The target is a HAMP domain-containing histidine kinase from Calditrichales, possibly a single domain of it.

Target sequence: MSENRVDLKRLILLIKENKDFQANLILDEGCVLETADAKPLIKVINYLINYLNQLSEQPVEISLDLRSSDYLLNLMVYTAAAELPAPSGEVENILKSYNASMEKIHESGKYIQFKVSFAR

Starting minibinder sequence: SEERLRRVARAVSRLLRERGMSGPRAFERPEEERERIIEEAIREVAREEGATEEEIAVLEEFFSLLPVDFDTFEIFLEWRRANR

The predicted pose of the binder on its target:
Amino acid sequence: MSENRVDLKRLILLIKENKDFQANLILDEGCVLETADAKPLIKVINYLINYLNQLSEQPVEISLDLRSSDYLLNLMVYTAAAELPAPSGEVENILKSYNASMEKIHESGKYIQFKVSFAR
Amino acid sequence: SEERLRRVARAVSRLLRERGMSGPRAFERPEEERERIIEEAIREVAREEGATEEEIAVLEEFFSLLPVDFDTFEIFLEWRRANR
Repeated sequence: MSENRVDLKRLILLIKENKDFQANLILDEGCVLETADAKPLIKVINYLINYLNQLSEQPVEISLDLRSSDYLLNLMVYTAAAELPAPSGEVENILKSYNASMEKIHESGKYIQFKVSFAR
Repeated sequence: SEERLRRVARAVSRLLRERGMSGPRAFERPEEERERIIEEAIREVAREEGATEEEIAVLEEFFSLLPVDFDTFEIFLEWRRANR
């Protein structure tokens, strides 16, 4: 069954097709995860997009980079908004099950970014 | 049925939004309080819609760990269909 593989570009495009938000996408091919369950991953990505959408009317900048040692998913929005409460700690717990980690970057007055690295 | 599950999930999501469970500010509440609010919403909608215990279990699994909105639930169903 194909449920044991997740193509990240395909997932992100499906989210964009079925979610009403503005985004600019730059998505590499070849970022494929081996997993039996895409549900937690779908929830994390949508949770992070919802978080960023509350901060700005600007499009969410989404990039997916195929790198030598990981797949890097960047989610960012330009915003001058003050810091919101941190995302749920469950995000990092879920990401660990995909051999992934997350870094939040906030440059005050400029942008907030999540960098999610899936180790390959 | 999948259509009934969609209807129930939409109602749960709407109720959770009304109760302040949308977005990151929901996490300013203690975890036990969040879990109680989610469980109560699922049971209330399930009672009103006649959901089976199986359908309730699916909703609890989907909404309890990292609460999300109805379009996330739709995306999961679309993903499942495309990868069957």

All structures and binding changes here are computed predictions, not measurements.

## Design 1

Assume Phe27→Pro is introduced into the starting binder, our first reference. Is binding predicted to drop?

Result: Yes, sharply. Phe27, in the binder's second helix, rests against the target's Tyr47 and Ser88, and with proline the binder cannot be placed reliably. Proline probably both removes that aromatic contact and strains the helix.

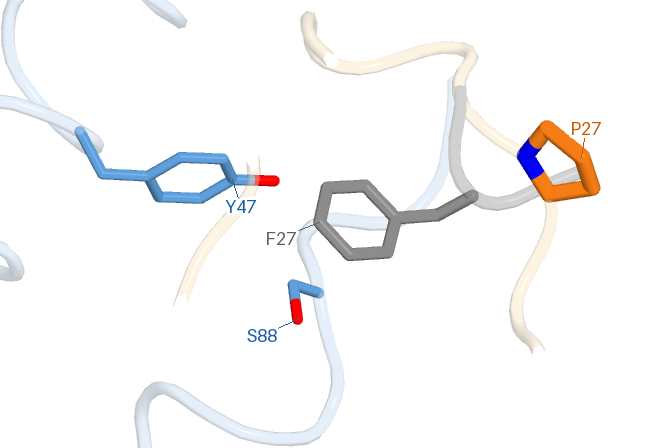
Phe27→Pro beside target Tyr47 and Ser88, with the old side chain gray, the new one orange and target residues blue. Throughout, dashed lines are the polar contacts of just the one model drawn; the discussion ignores those that don't recur across predictions.

## Design 2

Might Glu31→Ala/Val68→Leu/Ile75→Pro make this a weaker binder?

Result: Yes, it is predicted to be far weaker, with no dependable binding position. In the reference, Glu31 sits near the target's like-charged Glu90, Val68 meets its Lys43, and Ile75 lies against its Ile15, Asn18 and Ile42. Proline in the fifth helix is a plausible culprit, but no edit is tested alone.

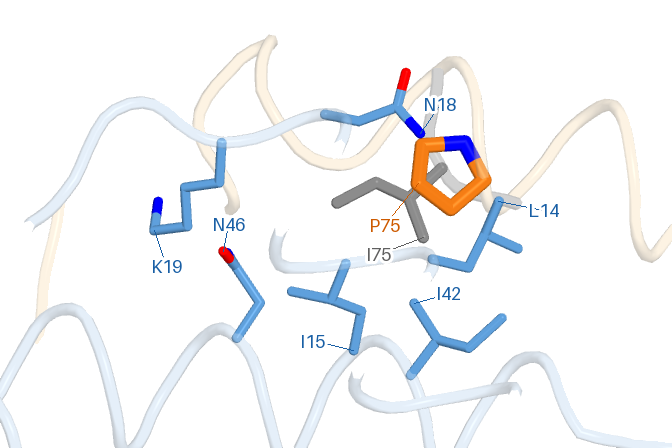
Ile75→Pro among target Ile15, Asn18 and Ile42.

## Design 3

How does Leu65→Glu/Ile75→Val/Trp79→Val change affinity for the target?

Result: It is predicted to raise it greatly, and this design becomes the reference. At loop position 65, glutamate trades leucine's contact with target Glu90 for a salt bridge to target Lys43. In the fifth helix, Val75 keeps isoleucine's partners and adds target Leu14. Val79 gives up tryptophan's reach to target Val6, Leu11 and Leu14, keeps Ala38 and Ile42, and adds Lys39. Smaller side chains may seat the helix better, though the three edits share the credit.

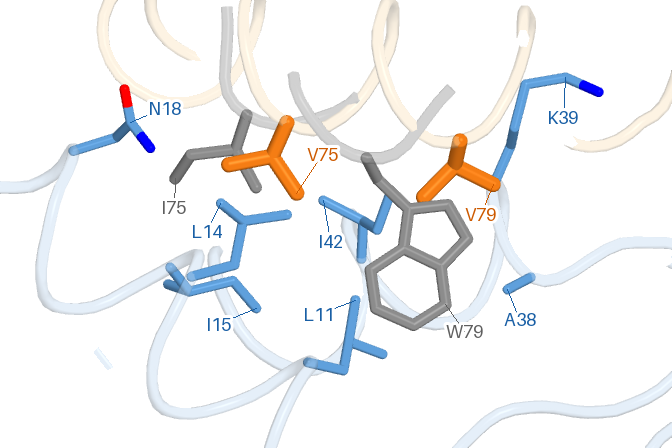
Trp79→Val and Ile75→Val near target Leu14, Ala38, Lys39 and Ile42.

## Design 4

What is the expected binding outcome of Glu78→Leu?

Result: Probably much diminished binding. Glu78, in the fifth helix, lies against the target's Leu14, while leucine only grazes Leu14 and Asn18. Binder residues Glu65 and Pro67 also lose contacts, suggesting a wider shift. A hydrophobic neighbour evidently does not guarantee that a hydrophobic replacement will fit.

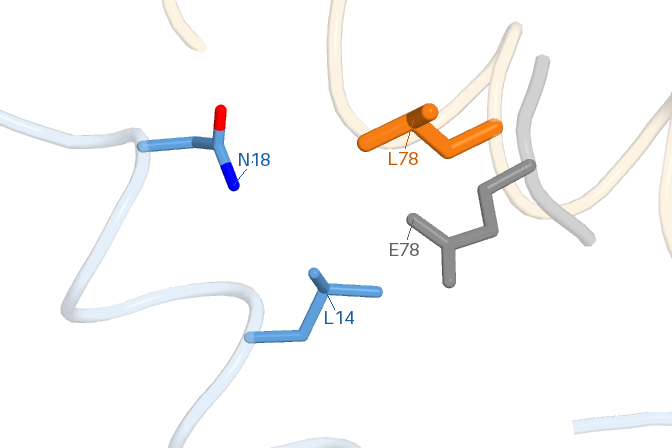
Glu78→Leu beside target Leu14 and Asn18.

## Design 5

Relative to the reference, is Asn83→Ser predicted to bind more tightly or more loosely?

Result: Neither; predicted affinity is about the same, and the reference stays. Near the binder's end, Asn83 only brushes the target from Ala36 to Lys39, and serine brushes Ala36 alone. There seems little to lose here.

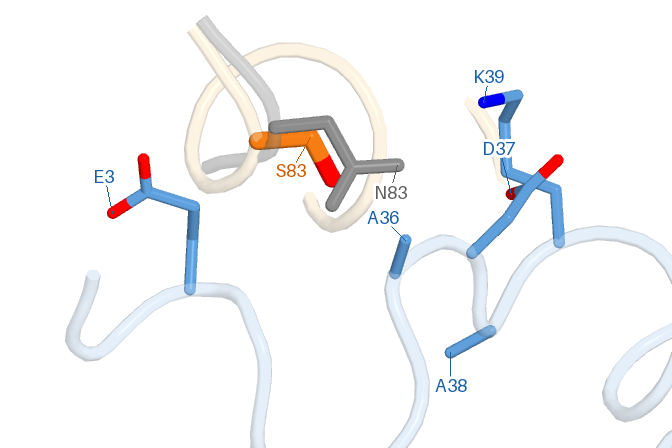
Asn83→Ser near target Ala36, Asp37, Ala38 and Lys39.

## Design 6

Is Pro24→Ser predicted to be favourable or unfavourable for binding?

Result: Strongly unfavourable. Pro24, in the second helix, nestles against the target's Tyr47, Tyr51 and Gln54, whereas serine just skims Gln54. The binder's Glu65 loses contacts too. Proline's nonpolar ring probably suits the tyrosines better than a small hydroxyl does.

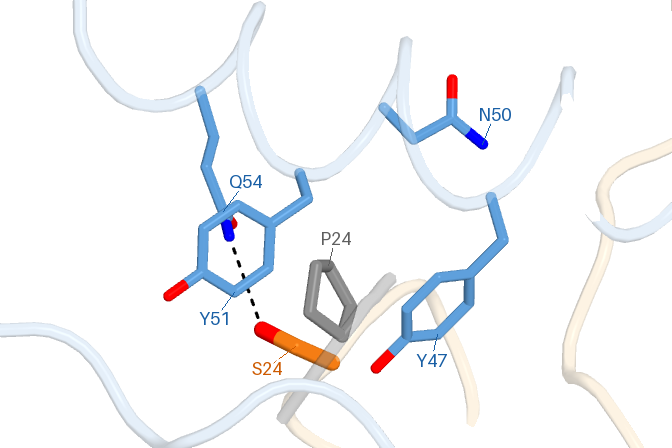
Pro24→Ser facing target Tyr47, Tyr51 and Gln54.

## Design 7

Assume Phe62→Tyr/Ser64→Gln/Leu66→Tyr is introduced. Is binding predicted to drop?

Result: Yes, steeply, and no convincing complex emerges. In the reference, Phe62 and Ser64 form backbone hydrogen bonds with target Lys43, while Leu66 fills a largely hydrophobic pocket lined by target Val44, Tyr47, Val91 and Ile94. Tyrosine may be too large and polar for it, although the edits cannot be separated here.

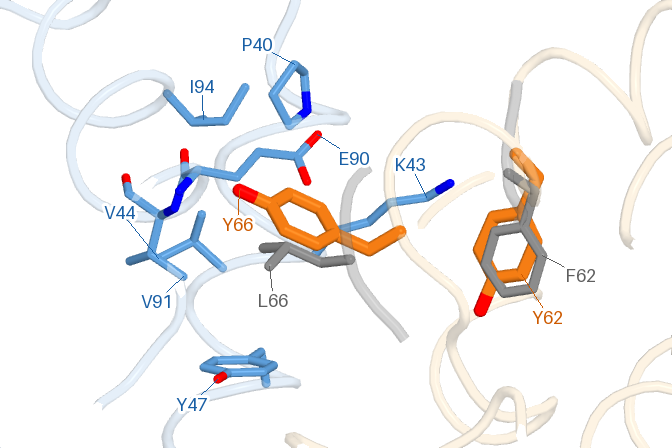
Leu66→Tyr and Phe62→Tyr around target Lys43, Val44, Tyr47, Val91 and Ile94.

## Design 8

Would Ser64→Trp weaken the binder's hold on the target?

Result: Yes, considerably, according to the prediction. Tryptophan leans on target Lys43 but loses serine's backbone hydrogen bond to it. The binder's Glu65 also loses its salt bridge and Pro24 leaves target Gln54, despite a new hydrogen bond from Asp69 to target Asn46. The bulky ring probably displaces the loop.

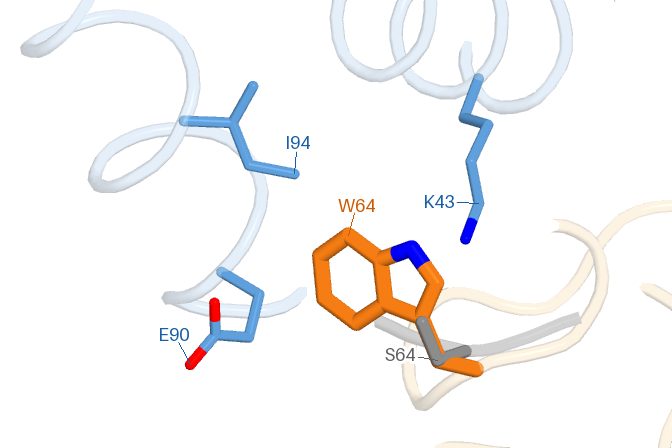
Ser64→Trp near target Lys43, Glu90 and Ile94.

## Design 9

How does Leu66→Phe change affinity?

Result: It probably lowers it a great deal. Phenylalanine keeps most of leucine's partners but misses target Val44, and its binder neighbours Glu65 and Pro67 lose contacts. The pocket seems to prefer a branched aliphatic side chain to a flat ring, which would also fit design 7.

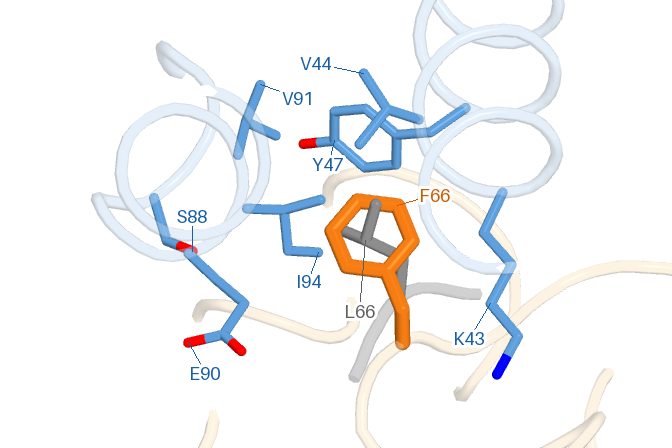
Leu66→Phe among target Val44, Tyr47, Val91 and Ile94.

## Design 10

What binding outcome is expected from Phe62→Leu?

Result: Probably far poorer binding, with the binder's placement left uncertain. Phe62, in the fourth helix, holds target Lys43 only through its backbone, which leucine could also do, so the contacts do not explain this. The phenyl ring may support the binder's own fold.

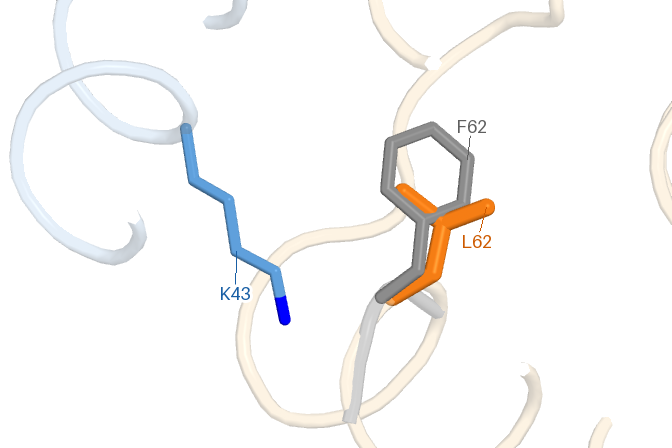
Phe62→Leu beside target Lys43.

## Design 11

Is Pro67→Trp predicted to be a tighter or a looser binder than the reference?

Result: Looser. Pro67 sits against target Tyr47, but tryptophan finds no lasting partner. The binder's Val68 gains contact with target Asn46, while Glu65 loses its salt bridge. Proline may both fit the tyrosine and hold the loop in shape.

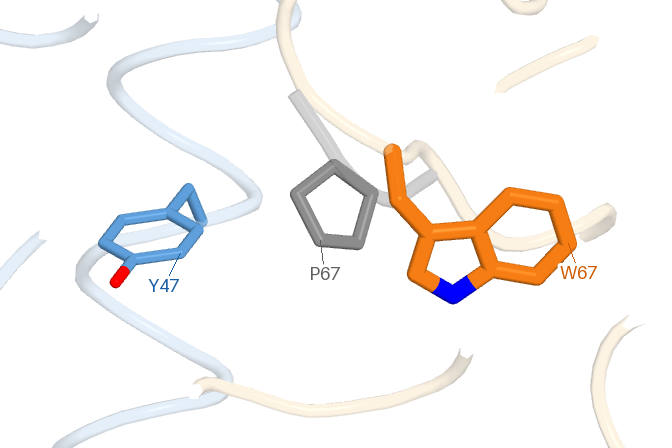
Pro67→Trp beside target Tyr47.

## Design 12

Does the prediction make Glu74→His/Phe76→Ile/Val79→Ile favourable or unfavourable?

Result: Very unfavourable, despite new contacts along the fifth helix. His74 hydrogen-bonds to target Asn18, which glutamate only grazes, and Ile76 adds target Ile42 to Lys39. Ile79, however, swaps target Ala38 and Lys39 for Met1 and Leu14, and the binder's Glu61 loses its backbone bond to target Lys43. The binder may be shifting, but no single edit can be blamed.

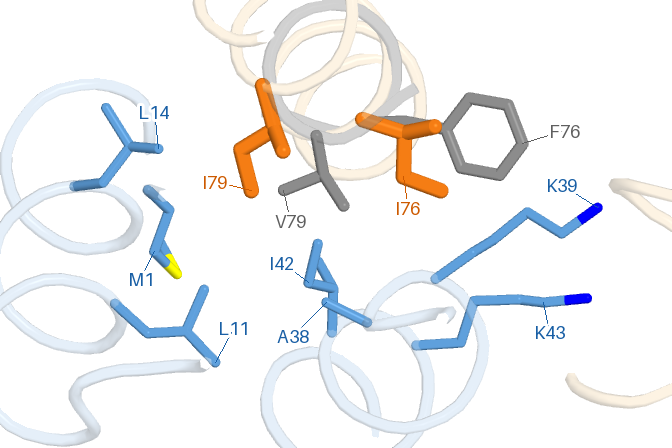
Val79→Ile and Phe76→Ile near target Met1, Leu14, Lys39 and Ile42.

## Design 13

Assume Val79→Pro is introduced. Is binding predicted to drop?

Result: Yes, by a wide margin. Of valine's target partners Ala38, Lys39 and Ile42, proline retains only Ile42. The binder's Ala82 now meets target Arg10 and Leu11, while Glu61 and Glu65 lose contacts. Lacking a backbone NH, proline probably distorts the helix.

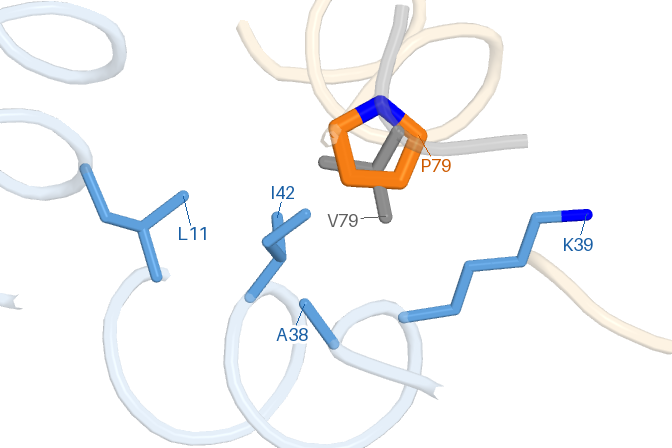
Val79→Pro beside target Ala38, Lys39 and Ile42.

## Design 14

Might Ala82→Lys make for a weaker binder?

Result: No, it is predicted to be roughly equivalent, and it is not carried forward. Ala82, late in the fifth helix, has no consistent target partner, and lysine comes only fleetingly against target Glu3. The opposite charges form no salt bridge.

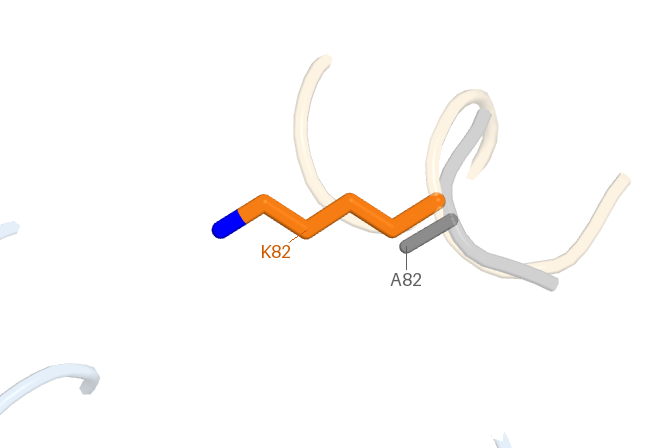
Ala82→Lys, with no target residue close enough to be drawn.

## Design 15

What does Thr72→Ile do to affinity?

Result: It probably raises it, and this design becomes the reference. Both side chains at this loop position lie against target Asn46. The binder's Arg80 gains contact with target Lys39, while Asp69 loses its salt bridge to target Lys19 and its hydrogen bond to Asn50. These contacts do not clearly explain the gain; isoleucine may simply bury more nonpolar surface.

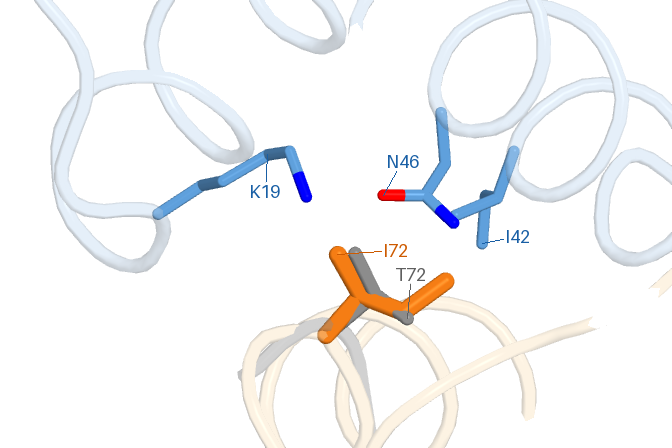
Thr72→Ile near target Lys19, Ile42 and Asn46.

## Design 16

What is the expected outcome of Ser64→Gln/Leu66→Ile/Ala82→Asn?

Result: Binding is probably about unchanged, so the reference stands. Gln64 preserves the backbone bond to target Lys43, and Ile66 keeps all of leucine's partners. Asn82 trades contact with target Met1 for a faint one with Ser2. Glutamine's acceptance here points suspicion at the tyrosines in design 7.

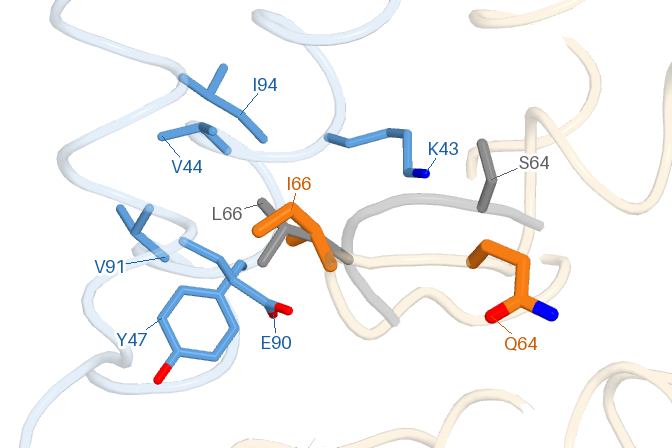
Leu66→Ile and Ser64→Gln around target Lys43, Val44, Tyr47 and Ile94.

## Design 17

Compared with the reference, is Arg80→Gly expected to bind more tightly or more loosely?

Result: Neither; it roughly matches the reference, which is kept. Glycine loses most of arginine's contact with target Lys39, so that contact appears dispensable. The binder's Glu65 also loses its salt bridge, as it does in design 16, suggesting that this loss alone does not explain the earlier drops.

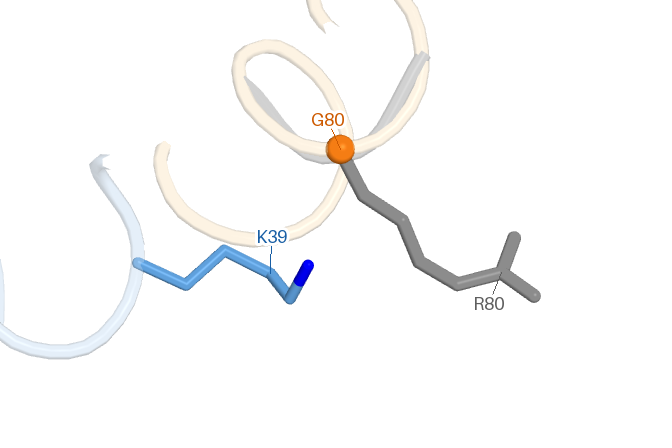
Arg80→Gly beside target Lys39.

## Design 18

Is Glu61→Lys/Glu65→Leu/Phe76→Lys predicted to favour or disfavour binding?

Result: It heavily disfavours it, leaving no credible bound arrangement. In the reference, Glu61 and Glu65 form salt bridges with target Lys39 and Lys43 respectively, and Phe76 lies against Lys39. Removing both acids and adding two lysines probably turns attraction into repulsion, though each edit's share is unknown.

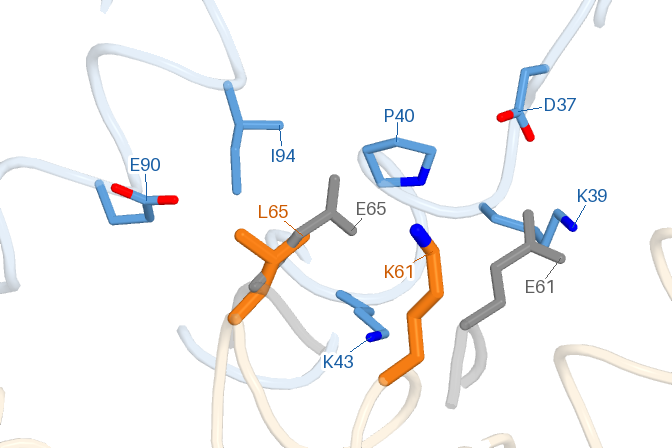
Glu65→Leu and Glu61→Lys near target Asp37, Lys39 and Lys43.

## What the predictions favour

Design 15 is the best overall. It carries Leu65→Glu/Thr72→Ile/Ile75→Val/Trp79→Val and is predicted to bind far better than the start, with a confidently modelled interface.

Final sequence: SEERLRRVARAVSRLLRERGMSGPRAFERPEEERERIIEEAIREVAREEGATEEEIAVLEEFFSELPVDFDIFEVFLEVRRANR

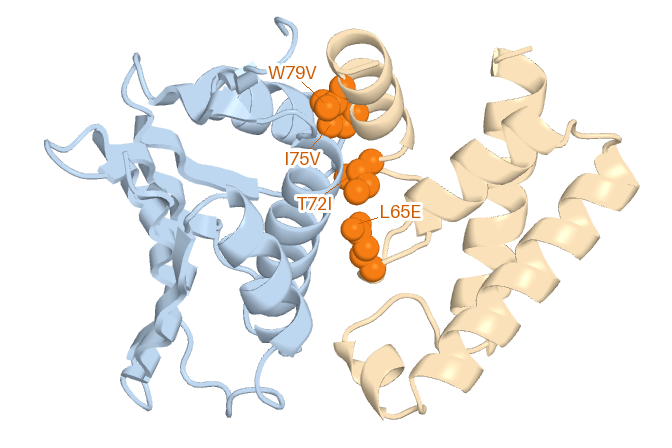
The final complex, with the target pale blue, the binder pale orange and side chains that differ from the start as orange spheres.

The predictions favour a branched aliphatic side chain at binder position 66, in the pocket of target Val44, Tyr47, Val91 and Ile94. They also favour keeping Pro24, Phe27 and Pro67 around target Tyr47, and isoleucine over threonine at 72, against target Asn46.

Facing target Lys39 and Lys43, the preferred binder has acids at 61 and 65, phenylalanine at 62 and a loop backbone able to hydrogen-bond to Lys43. Its fifth helix brings valines at 75 and 79 to target Ile42, though their benefit is seen only together with Glu65, and keeps Glu78 against target Leu14. Positions 80, 82 and 83 tolerate the changes tried.

The predictions disfavour new prolines within helices, bulky aromatics at 64, 66 or 67 and, less certainly, positive charge opposite the target's lysines.